Nanobody design against a bacterial transcriptional effector binding domain

A methionine on a helix lies in the middle of the site on this bacterial transcriptional effector binding domain protein, with a tryptophan one turn away and proline-bearing loops nearby. All structures and binding outcomes here are computed predictions, and none has been measured.

Target sequence: MNITEQPERTLIGIECRASNDNPQAIGAIWQRFMAEQLAAQIPNRSDGNLIAIYCDYDGDHTEPYTFFLGCTVNDASDLPSEFTIRTLPAGRYVRCHAAGEMPAALVTAWRDIWTSDLDRAYDSDFEIHDPTSPQAVDIFVGVA

Starting nanobody: EVQLVESGGGLVQAGGSLRLSCVASGIDSGLYWMAWYRQPPGNERDWVATILESSTYYADSVKGRFTVSRDNAKNTLYLQMNSLEPEDTATYYCWDFLRSIWGQGTLVTVSS

Numbering is sequential along each chain, with no antibody scheme applied. Each mutant is built on the best design so far, called the working design, and compared with it.

Mutant 1. Binder Tyr57 to Glu replaces a CDR2 ring that rests on target Pro131 and Thr132. With this mutation, predicted binding is far looser, and the model cannot place the nanobody reliably. A carboxylate is probably a poor substitute for an aromatic face against proline.

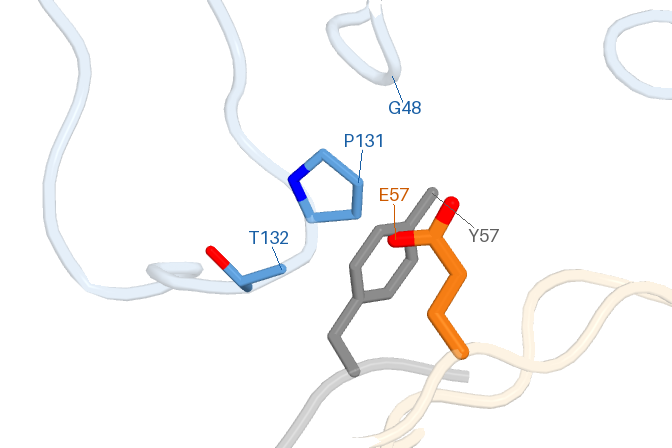
Tyr57 to Glu near target Pro131 and Thr132, with the old side chain gray, the new one orange and target residues blue. The close-ups each come from a single predicted structure, whose polar contacts are dashed; the discussion ignores those that don't recur across predictions.

Mutant 2. Binder Leu98 to Tyr alters a CDR3 residue lying against target Trp30 and Met34. The mutant will presumably bind far more weakly than the working design. No dependable pose emerges, perhaps because a rigid, polar-tipped ring fits this hydrophobic patch badly.

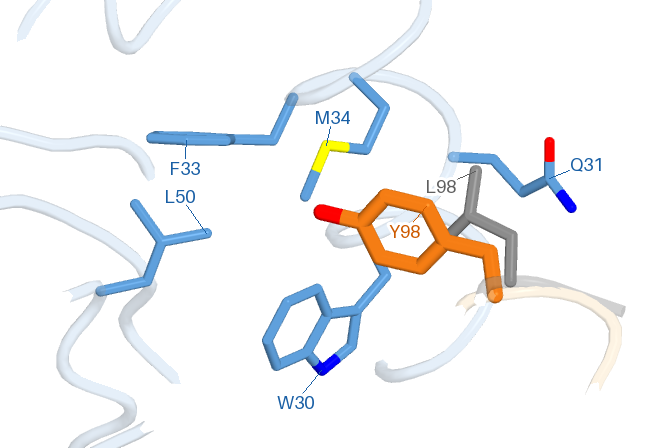
Leu98 to Tyr near target Trp30 and Met34.

Mutant 3. Binder Thr50 to Ile changes a CDR2 residue that touches target Pro131 and hydrogen-bonds to its backbone. The modelled complex is likely looser. The nanobody docks differently, with Ile50 against target Met34 and Ala35, suggesting that the threonine hydroxyl helps set the orientation.

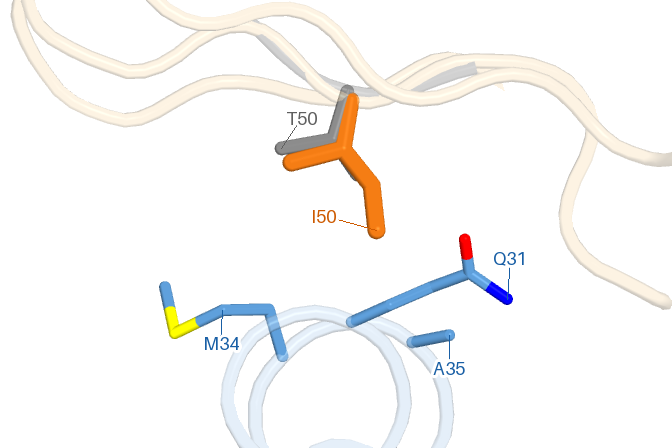
Thr50 to Ile with target Gln31, Met34 and Ala35.

Mutant 4. Binder Glu53 to Tyr replaces a CDR2 residue that contacts target Gln37 and Ala39 and hydrogen-bonds to the backbone of Leu38, Ala39 and Ala40. Against the working design, it ranks far lower for predicted binding. Its placement is uncertain, and the ring probably cannot reproduce those backbone bonds.

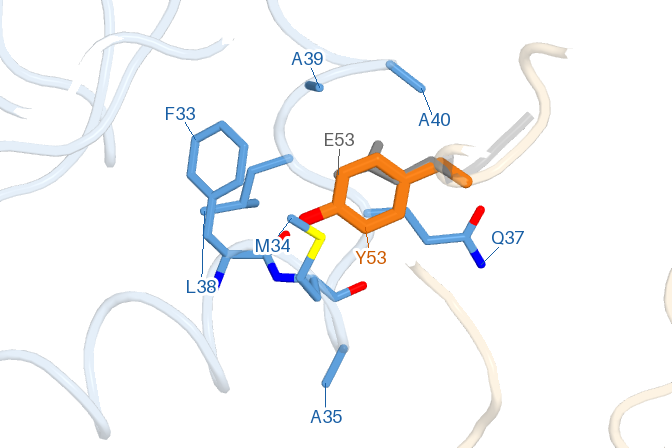
Glu53 to Tyr beside target Gln37, Leu38, Ala39 and Ala40.

Mutant 5. Binder Tyr32 to Arg swaps out a CDR1 ring covering target Met34 and Ala35. Computed binding strength seems far lower, and no convincing complex is found. A flexible, charged side chain likely covers this nonpolar helix surface poorly.

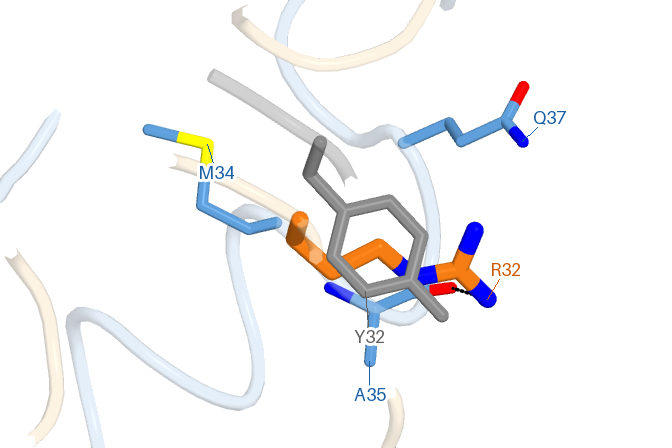
Tyr32 to Arg near target Met34 and Ala35.

Mutant 6. Binder Ser100 to Thr adds a methyl group to a CDR3 residue touching target Pro103. Here the prediction is tighter binding, and this becomes the working design. Thr100 keeps the proline contact, and the methyl may make it snugger.

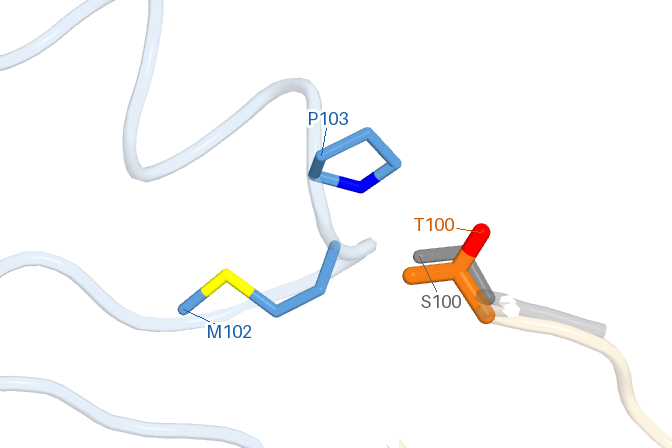
Ser100 to Thr beside target Met102 and Pro103.

Mutant 7. Binder Trp33 to Tyr shrinks a CDR1 ring that now contacts target Met34, Leu50, His129 and Pro131. The mutant is expected to bind more strongly and is carried forward. Tyr33 keeps only Met34, while binder Trp95 gains target Pro134. The smaller ring may let the surfaces settle together, though the contacts alone do not explain the gain.

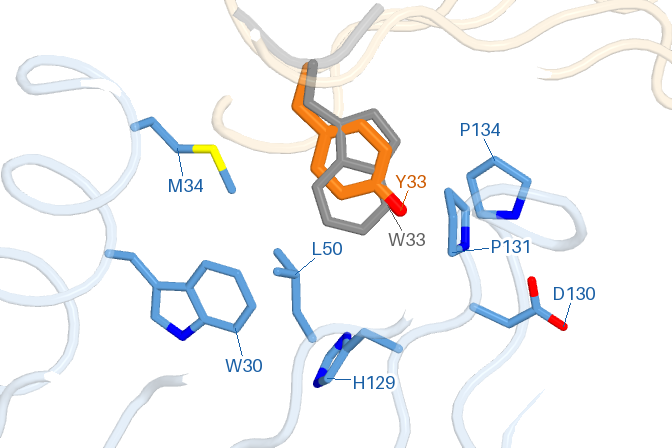
Trp33 to Tyr among target Met34, Leu50, His129, Pro131 and Pro134.

Mutant 8. Binder Leu98 to Phe puts a ring where leucine meets target Trp30 and Met34. The predicted complex is likely looser than with the working design. Phe98 touches the same residues, so the contacts offer no explanation. Taken with Tyr98, it suggests that an aromatic shape fits poorly, even without a hydroxyl.

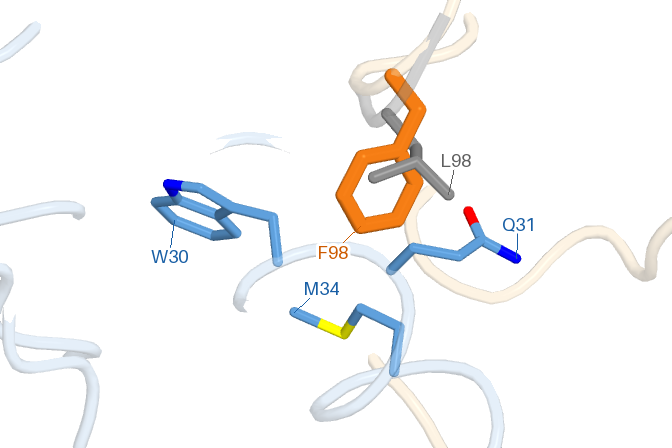
Leu98 to Phe beside target Trp30 and Met34.

Mutant 9. Binder Leu52 to Val shortens a CDR2 side chain nestled among target Met34, Leu50 and Pro131. It ranks far below the working design for predicted binding, with no trustworthy pose. Valine is probably too short to bridge the helix, strand and loop that meet here.

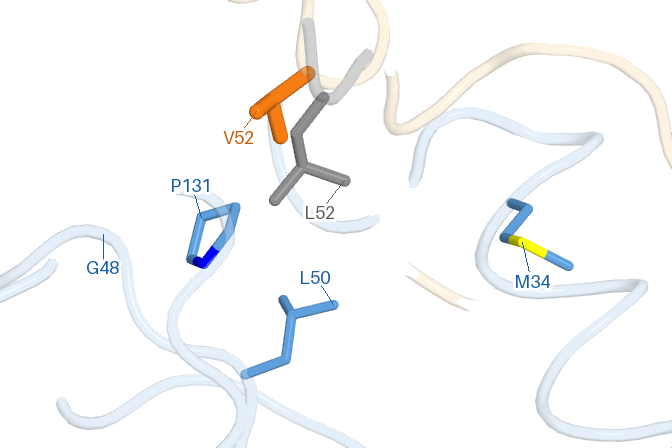
Leu52 to Val among target Met34, Leu50 and Pro131.

Mutant 10. Binder Glu53 to Gln and Ser55 to Asp come together in CDR2. Glu53 bonds to the target backbone from Leu38 to Ala40, while Ser55 has no stable contact. Modelled binding seems stronger, and both mutations enter the working design. Gln53 keeps those bonds, adds one to the backbone of target Phe33 and touches Met34. Asp55 forms a salt bridge with target Arg45, while binder Tyr37 loses a backbone hydrogen bond to target Gln135. The amide's ability to donate hydrogen bonds and the new charge pair could each help, but neither mutation is tested alone.

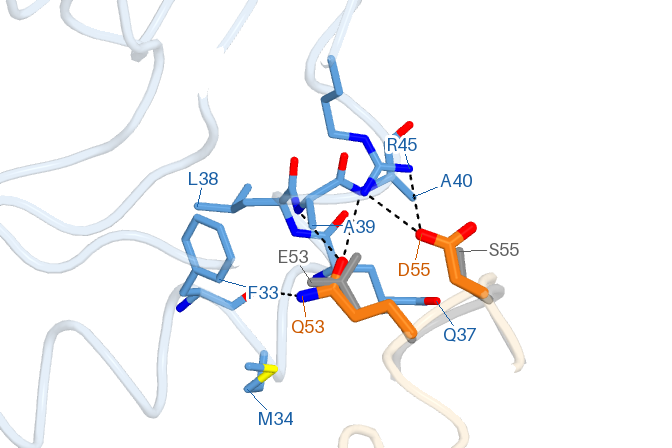
Glu53 to Gln and Ser55 to Asp with target Phe33, Leu38, Ala39, Ala40 and Arg45.

Mutant 11. Binder Ser54 to Glu is paired with Thr100 to Ser. Ser54 only grazes target Ala40, and Thr100 now rests on target Met102 and Pro103. With both mutations, predicted binding holds about steady, and the working design stays. Glu54 settles against Ala40, while Ser100 scarcely reaches its partners. A gain at one position may offset a loss at the other.

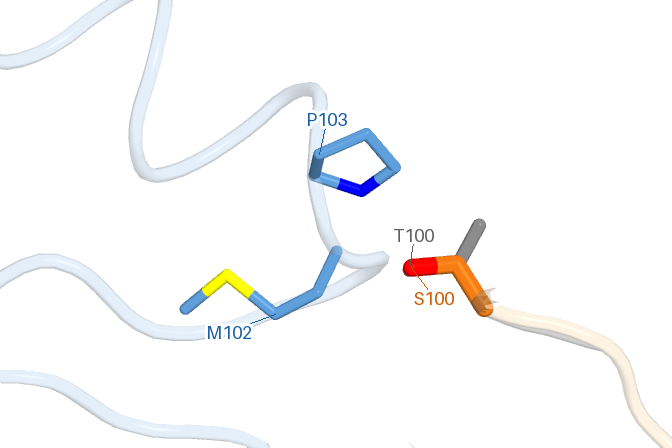
Thr100 to Ser beside target Met102 and Pro103.

Mutant 12. Binder Ser54 to Phe, at the fringe of target Ala40, is combined with Leu98 to Phe, against target Trp30 and Met34. The mutant will presumably bind far more weakly, and the model finds no reliable placement. Phe98 was already unfavorable alone. A bulky Phe54 may add to the cost, but its share is unknown.

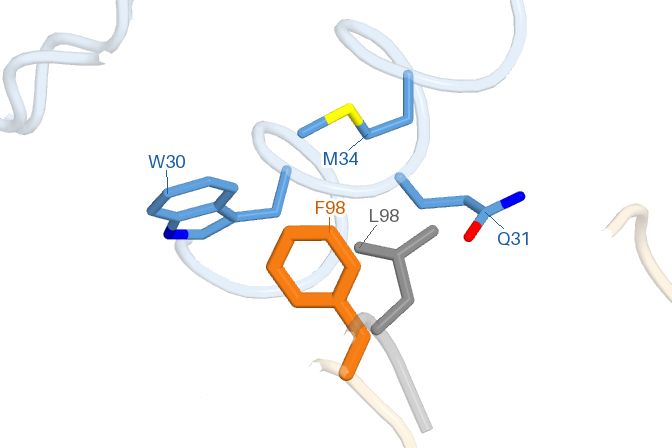
Leu98 to Phe near target Trp30, Gln31 and Met34.

Mutant 13. Binder Gln53 to Tyr replaces the residue bonded to the backbone of target Phe33, Leu38, Ala39 and Ala40. The computed complex is likely looser. Tyr53 keeps the Phe33 bond and the nearby packing but loses the bonds to the loop and helix turn from Leu38 to Ala40, and binder Leu52 leaves target Pro131. New contacts from binder Tyr37, Phe97 and Trp102 apparently do not compensate.

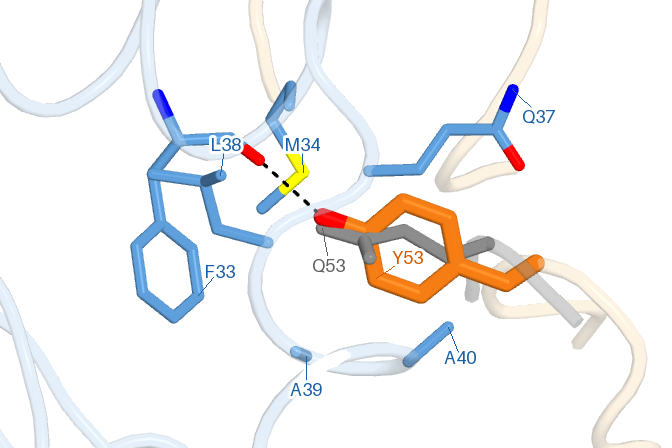
Gln53 to Tyr beside target Phe33, Leu38, Ala39 and Ala40.

Mutant 14. Binder Tyr32 to Phe, now over target Met34, Ala35 and Gln37, accompanies Gln53 to Tyr at the same backbone site. The pair ranks below the working design for predicted binding. Phe32 retains the tyrosine's contacts, while Tyr53 again gives up the bonds from Leu38 to Ala40. That loss could account for the result, leaving the effect of Phe32 unclear.

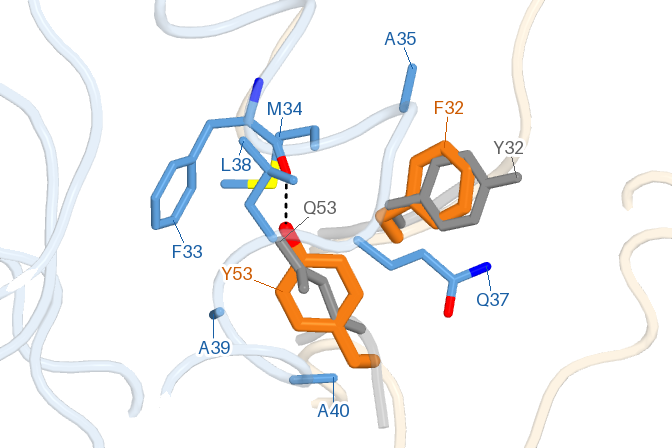
Tyr32 to Phe and Gln53 to Tyr along the target from Phe33 to Ala40.

Mutant 15. Binder Leu98 to Met offers a flexible chain where leucine contacts target Trp30 and Met34. Predicted binding strength seems about level, so Leu98 stays. Met98 keeps both contacts and also reaches target Gln31, probably adapting to the helix more easily than a ring can.

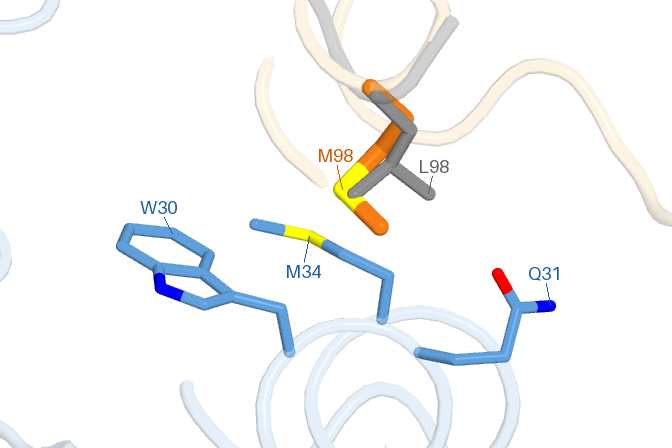
Leu98 to Met beside target Trp30, Gln31 and Met34.

The best design overall is mutant 10, which carries Tyr33, Gln53, Asp55 and Thr100. It has a confidently modelled interface and is predicted to bind far better than the starting nanobody.

Final sequence: EVQLVESGGGLVQAGGSLRLSCVASGIDSGLYYMAWYRQPPGNERDWVATILQSDTYYADSVKGRFTVSRDNAKNTLYLQMNSLEPEDTATYYCWDFLRTIWGQGTLVTVSS

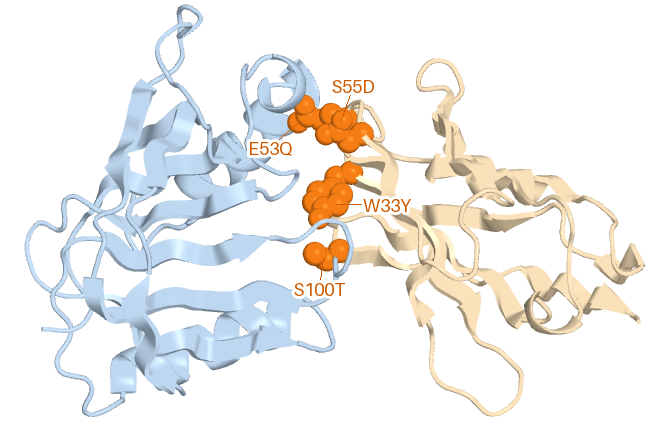
The final complex, with the target pale blue, the binder pale orange and side chains that differ from the start as orange spheres.

The predictions favor a binder that surrounds target Met34 with well-sized hydrophobic side chains: a ring at binder position 32, tyrosine over tryptophan at 33, leucine at 52, and leucine or methionine at 98. Target Pro131 is best met by binder Tyr57 and the hydrogen bond from Thr50, and target Pro103 by threonine at 100. Binder Tyr37, Trp47, Trp95 and Trp102 cover the target loop from Thr132 to Gln135, and Phe97 meets target Trp30, though none of these is varied.

On the polar side, the predictions favor glutamine at binder position 53, bonding to the target backbone, together with aspartate at 55, facing target Arg45. They argue against Arg32, Glu57, Ile50, a shortened side chain at 52, tyrosine at 53 and aromatic rings at 98.